Mutating a nanobody against archaeal ribosomal protein uL23

How does a binder cover an oily patch bordered by acidic side chains? It has to shield the nonpolar surface from water while leaving the polar groups either solvated or paired. That is the problem at this site on the archaeal large ribosomal subunit protein uL23.

The target sequence: MEVDRAWEVIENPHMTEQAMDMIDQENKLVLMVDLEADKNQVQDAIETLFDVTVEKVNTNITSSAKKKAFVRLSPSDDAMDLATELGMM

The starting nanobody: EVQLVESGGGLVQPGRSLTLSCAASGFTVDGKKGGWYRQAPGKQRELVAAILLLLTVYADSVKGRFTISRDNAKNSIYLQMNSLRPEDTALYYCAALLSPPKPDYWGQGTQVTVSS

A model of the two together, with the target as the first chain:
Amino acid sequence: MEVDRAWEVIENPHMTEQAMDMIDQENKLVLMVDLEADKNQVQDAIETLFDVTVEKVNTNITSSAKKKAFVRLSPSDDAMDLATELGMM
Amino acid sequence: EVQLVESGGGLVQPGRSLTLSCAASGFTVDGKKGGWYRQAPGKQRELVAAILLLLTVYADSVKGRFTISRDNAKNSIYLQMNSLRPEDTALYYCAALLSPPKPDYWGQGTQVTVSS
Repeated sequence: MEVDRAWEVIENPHMTEQAMDMIDQENKLVLMVDLEADKNQVQDAIETLFDVTVEKVNTNITSSAKKKAFVRLSPSDDAMDLATELGMM
Repeated sequence: EVQLVESGGGLVQPGRSLTLSCAASGFTVDGKKGGWYRQAPGKQRELVAAILLLLTVYADSVKGRFTISRDNAKNSIYLQMNSLRPEDTALYYCAALLSPPKPDYWGQGTQVTVSS
């Protein structure tokens, strides 16, 4: 994926207490993403921007018509380290 | 009123450095997606560098030479451009994304020309 498209896919981190718990407990980042992006595009964008391996992406659409992505990283990558580098901590 | 004002462009020799500044008003840059884009004659506008929180991204052509930064106290975004090359010649735009996924506010642009 081109970097400029990958940057458009990722809107912002979701930084609720529940989402932050998932980083440590599930190796999972929660992000708000482009409503038009599918799970494969979300995975490609994350792998392009962060140089990590994504294991699985789940998405849902919130009541405010925004898309939330749950991005589990490969065991070789640590979501806590990535979150710290992003400034989520 | 949202406003972005670029400065720091100019004519420089290859291998030299420039710092571009983007002063924002009408919103706070902290927590928002912001970036620098450029457009050379006859080409489409392209992303150069962007920032959200501590996340920075760079086009491959500028990686290792350019550094984006944010100063929340001055409500400004900067682009440090080192080891400039003639192919970096372009009109550089500061942009903000208050309503993602695409930039919705743009500065007027500042010209950077790299030639002997």

On the target, helices supply the nonpolar V3, W7, L49, F50 and L86 and the acidic D4 and E8, while a strand carries E11. Both chains are numbered sequentially, without an antibody numbering scheme. All structures and outcomes here come from computed models rather than measurements. Each variant is made from and compared with the incumbent, the best design so far.

Does V57L, in the binder's CDR2, help or hurt? It is predicted to hurt, so valine stays. Both side chains lie against target V3 and W7, and the contacts alone do not explain the difference. Leucine is longer and branches farther from the backbone, which may fit this space less well.

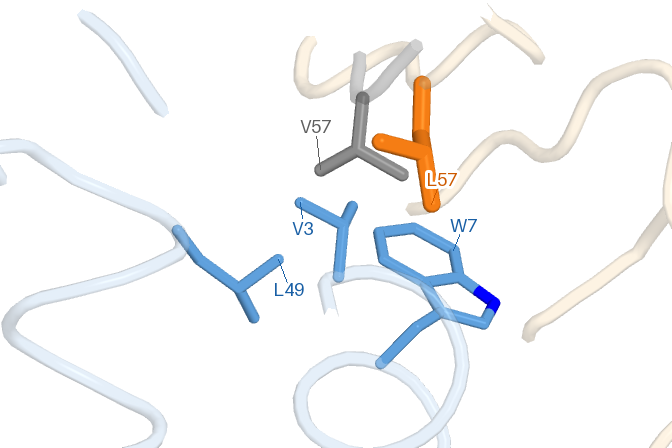
V57L beside target V3, W7 and L49, with the old side chain gray, the new one orange and target residues blue. Throughout, dashed lines are the polar contacts of just the one model drawn; the text goes by what most predictions agree on, which may be fewer bonds.

What does P101R, in CDR3, do to target engagement? Engagement is predicted to weaken, and the incumbent stands. Proline has no consistent target contact in this model, and the arginine cannot be placed reliably. A positive charge might seem suited to an acidic surface, but proline's restraint on the loop may be worth more.

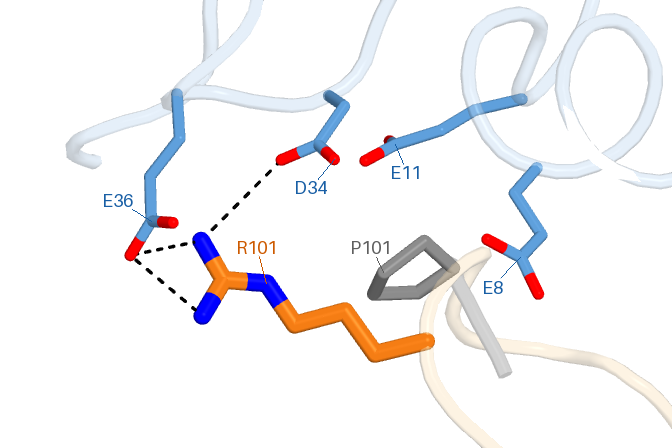
P101R near target E8, E11, D34 and E36.

Is L54F, in CDR2, likely to hurt the interaction? Yes, weaker binding is expected, so leucine remains. Binder L54 makes a backbone-to-backbone hydrogen bond with target L86 and rests against L86 and G87. The phenylalanine's position is uncertain, though a bulky, rigid ring could hinder such a close approach of two backbones.

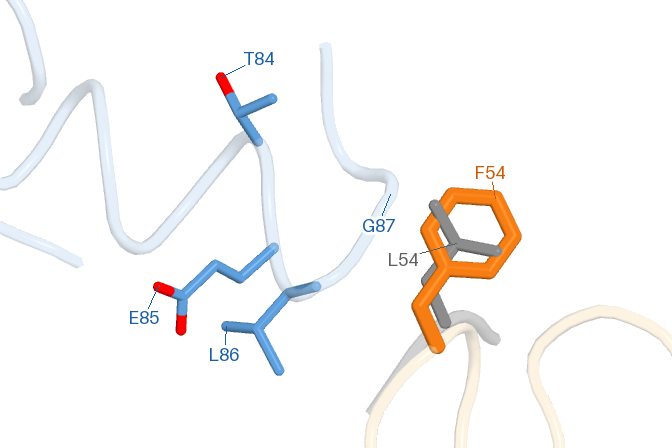
L54F beside target T84, E85, L86 and G87.

Would L97A, in CDR3, make the nanobody bind any differently from the incumbent? Yes, more strongly by prediction, and the mutation is carried forward. Neither leucine nor alanine keeps a contact with the target, so the benefit is presumably indirect, perhaps through how the loop settles.

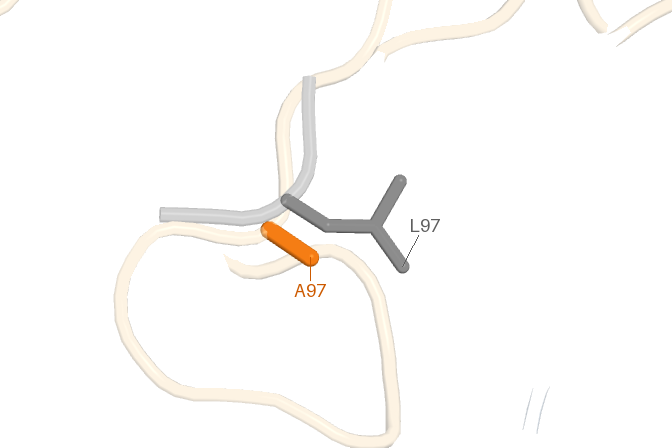
L97A, with no target residue close enough to be drawn.

Does L55F, in CDR2, help or hurt? It helps in the model, and this variant becomes the incumbent. Leucine touches target W7, F50 and L86; phenylalanine keeps these and also reaches L49. The larger ring probably fills this nonpolar patch more completely. Elsewhere, binder V57 loses touch with target V3, and binder K102 trades its salt bridge with target E8 for simple packing.

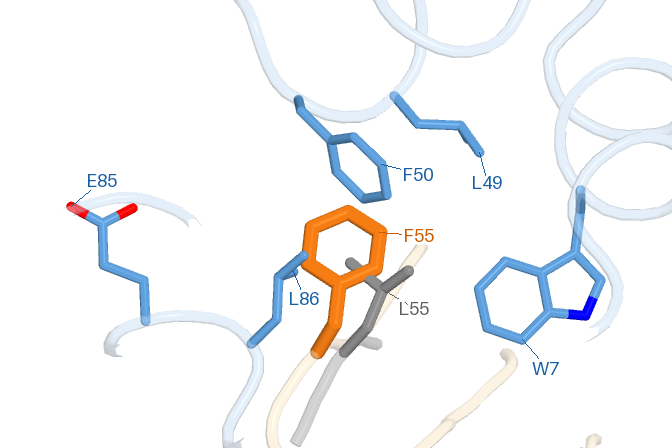
L55F among target W7, L49, F50, E85 and L86.

What consequence does L52W, in CDR2, have for engagement? Far weaker engagement is predicted, so leucine is retained. In the incumbent it sits against target W7, whereas the model finds no dependable placement for tryptophan. There may be too little room for another indole ring.

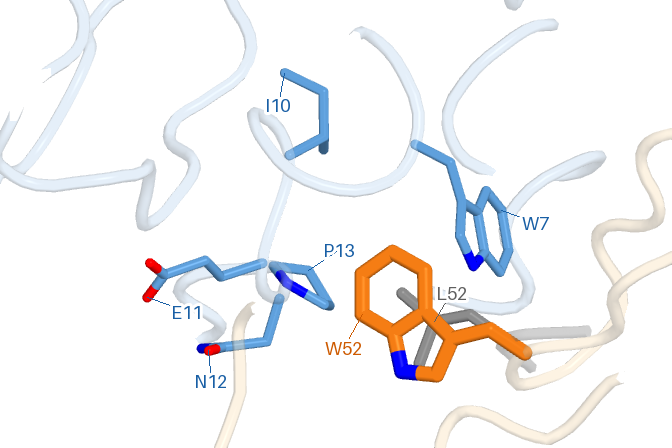
L52W near target W7, I10, E11, N12 and P13.

Is P101G, in CDR3, likely to harm the interaction? Yes, the predicted loss is large, and proline stays. In the present incumbent, binder P101 leans on target E8 and D34, while glycine only grazes E8. Losing the ring removes both packing surface and backbone restraint, and either could account for the result.

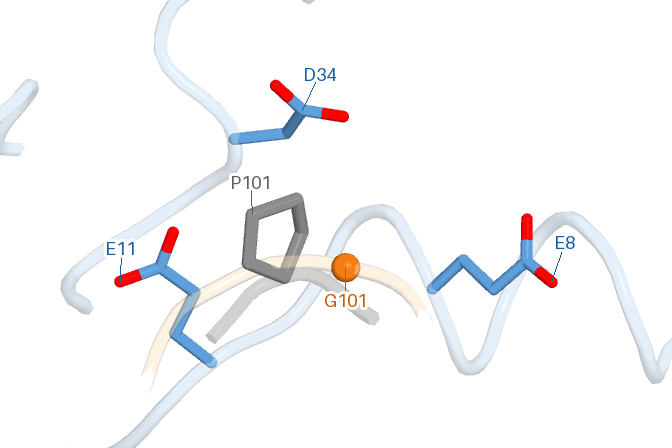
P101G beside target E8, E11 and D34.

Would P100G, one residue earlier, change binding? Yes, it is predicted to strengthen binding, and it joins the incumbent. Proline rests on target E11, while glycine only brushes E11 and K66. Meanwhile, binder framework residue L47 gains contact with target W7. Flexibility here may let the rest of the binder seat better, so neighbouring prolines need not do the same job.

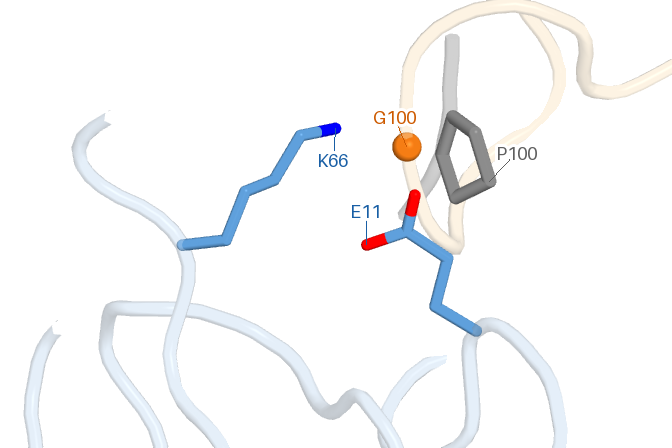
P100G near target E11 and K66.

Does P101N, in the same loop, help or hurt? It is computed to hurt and is set aside. Asparagine preserves proline's contacts with target E8, E11 and D34 and adds a hydrogen bond to the E8 backbone. A new hydrogen bond need not pay for a looser loop: arginine, glycine and asparagine all fall short here, suggesting that proline's fixed shape matters.

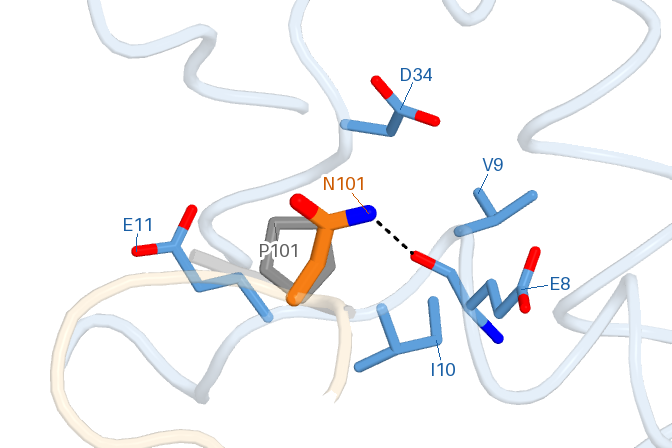
P101N beside target E8, V9, I10, E11 and D34.

What should K33D, in CDR1, do to engagement? Much weaker engagement is expected, so lysine remains. Binder K33 hydrogen-bonds to the backbone of target W7 and I10 and lies along W7 and E11. Aspartate cannot be positioned with confidence. Its short, negative side chain cannot donate hydrogen bonds to backbone carbonyls, and nearby target acids probably repel it.

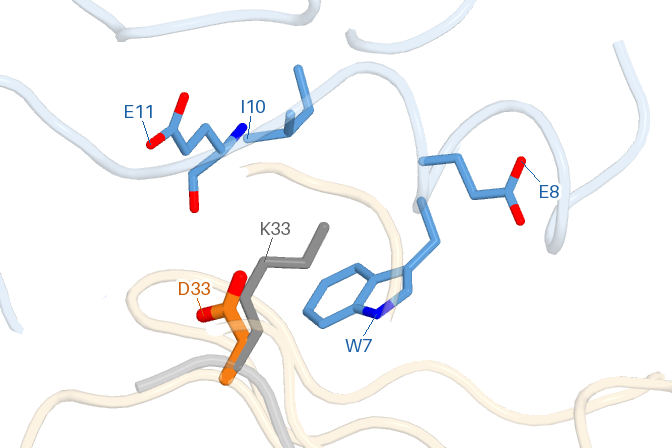
K33D laid onto the earlier design's pose, near target W7, E8, I10 and E11.

Is V57T, in CDR2, likely to hurt the interaction? No, predicted binding stays about the same, and the incumbent keeps valine. Valine touches target W7, whereas threonine touches V3. The two have nearly the same size and branching, so, given the leucine result, shape seems more important here than a wholly nonpolar surface.

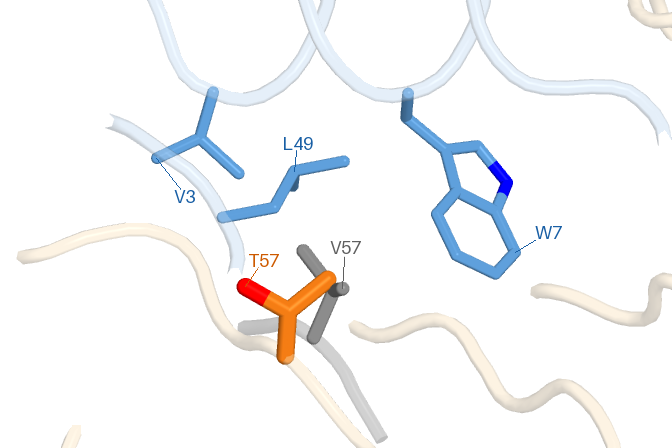
V57T beside target V3, W7 and L49.

Would K33H, in CDR1, leave the nanobody binding any differently? Yes, far more weakly in the model, and it is not kept. Histidine still touches target W7 and E11 and hydrogen-bonds to W7 and the I10 backbone. Binder P101 gains contact with target V9 and I10, but binder L47 leaves target W7 and binder L54 stops packing against target L86. Together with K33D, this suggests a need for lysine's reach and positive charge, since histidine is shorter and usually neutral.

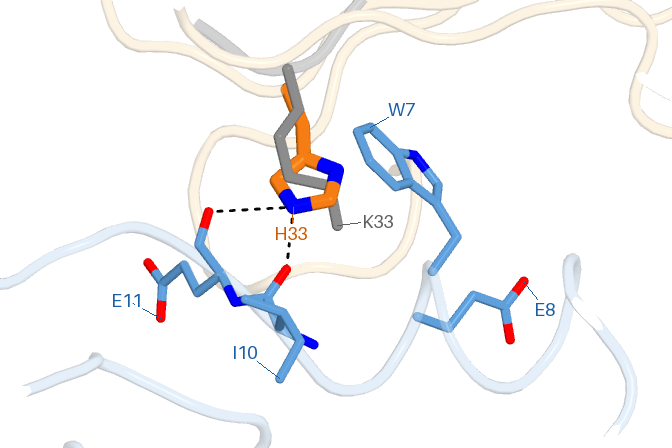
K33H beside target W7, E8, I10 and E11.

Does A50M, in CDR2, help or hurt? It is predicted to hurt badly, so alanine stays. Both residues meet target W7, but with methionine, binder L47 loses its own contact with that tryptophan. The longer side chain may prop the surfaces apart.

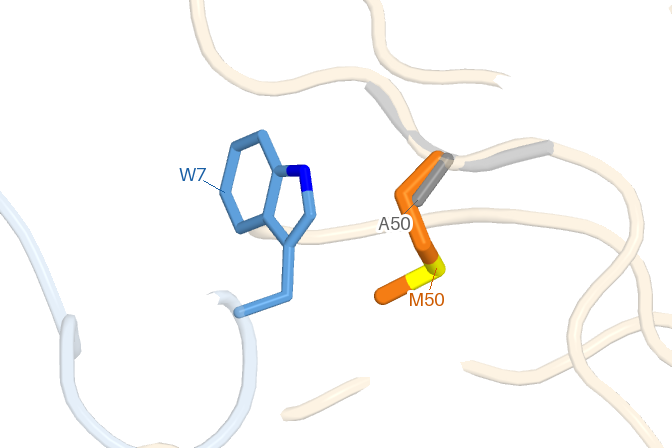
A50M beside target W7.

What is the consequence of A50I for engagement? Predicted engagement is far weaker, and the incumbent is unchanged. Isoleucine also meets target W7, yet packing is lost between binder L47 and target W7, binder L54 and target L86, and binder F55 and target L49. Flexible and branched replacements both fare poorly, implying room for little more than a methyl group.

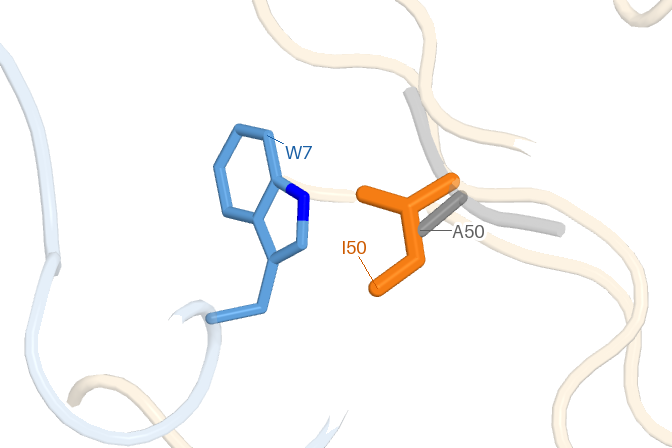
A50I beside target W7.

Is G100I, in CDR3, likely to harm the interaction? Yes, the model favors keeping glycine. Its faint contacts with target E11 and K66 give way to no lasting contact for isoleucine, and binder L47 and L54 lose their packing against target W7 and L86, respectively. Like proline, isoleucine is bulkier and more restrictive than glycine, which may hinder seating.

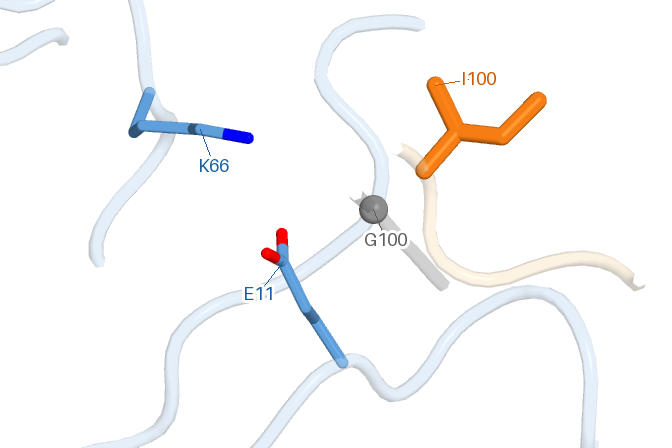
G100I near target E11 and K66.

Would G34M, in CDR1, alter binding relative to the incumbent? Yes, stronger binding is predicted, and the mutation is adopted. Neither residue touches the target consistently. Elsewhere, binder S99 gains a backbone hydrogen bond to target K66, and binder K33 loses its packing against target E11. Methionine may fill space within the nanobody and adjust its loops, though the contacts do not establish this.

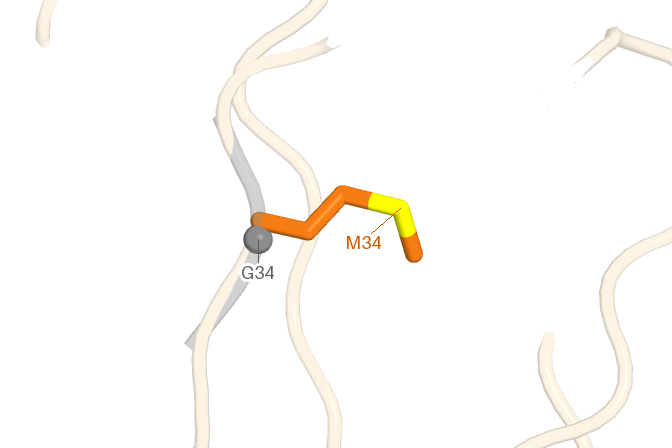
G34M, with no target residue close enough to be drawn.

The best design overall carries G34M/L55F/L97A/P100G. It is predicted to bind far better than the start, and its interface is modelled with confidence.

Its sequence: EVQLVESGGGLVQPGRSLTLSCAASGFTVDGKKMGWYRQAPGKQRELVAAILLLFTVYADSVKGRFTISRDNAKNSIYLQMNSLRPEDTALYYCAAALSGPKPDYWGQGTQVTVSS

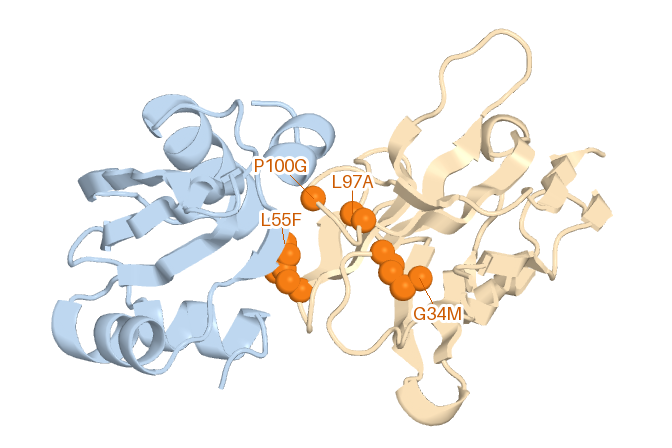
The whole final complex, with the target pale blue, the binder pale orange and the side chains that differ from the start as orange spheres.

What, then, does this target want? The predictions favor a closely fitted nonpolar surface around target W7, made by binder L47, A50, L52, F55 and V57. Position 55 benefits from an aromatic ring that reaches target L49, F50 and L86, while 50 does best with alanine, 52 with leucine and 57 with a compact, branched valine or threonine. The favored polar anchors are lysine at 33, bonding to the target backbone at W7 and I10, and the backbone of binder L54, bonding to target L86.

In CDR3, the predictions favor flexible glycine at 100 beside rigid proline at 101, which meets target E11 and D34. Away from direct contact, they prefer alanine at binder position 97 and methionine at 34. They argue against extra bulk at 50, 52, 54, 57 or 100, against a shorter acidic or neutral residue at 33, and against giving up proline at 101, even for an added hydrogen bond.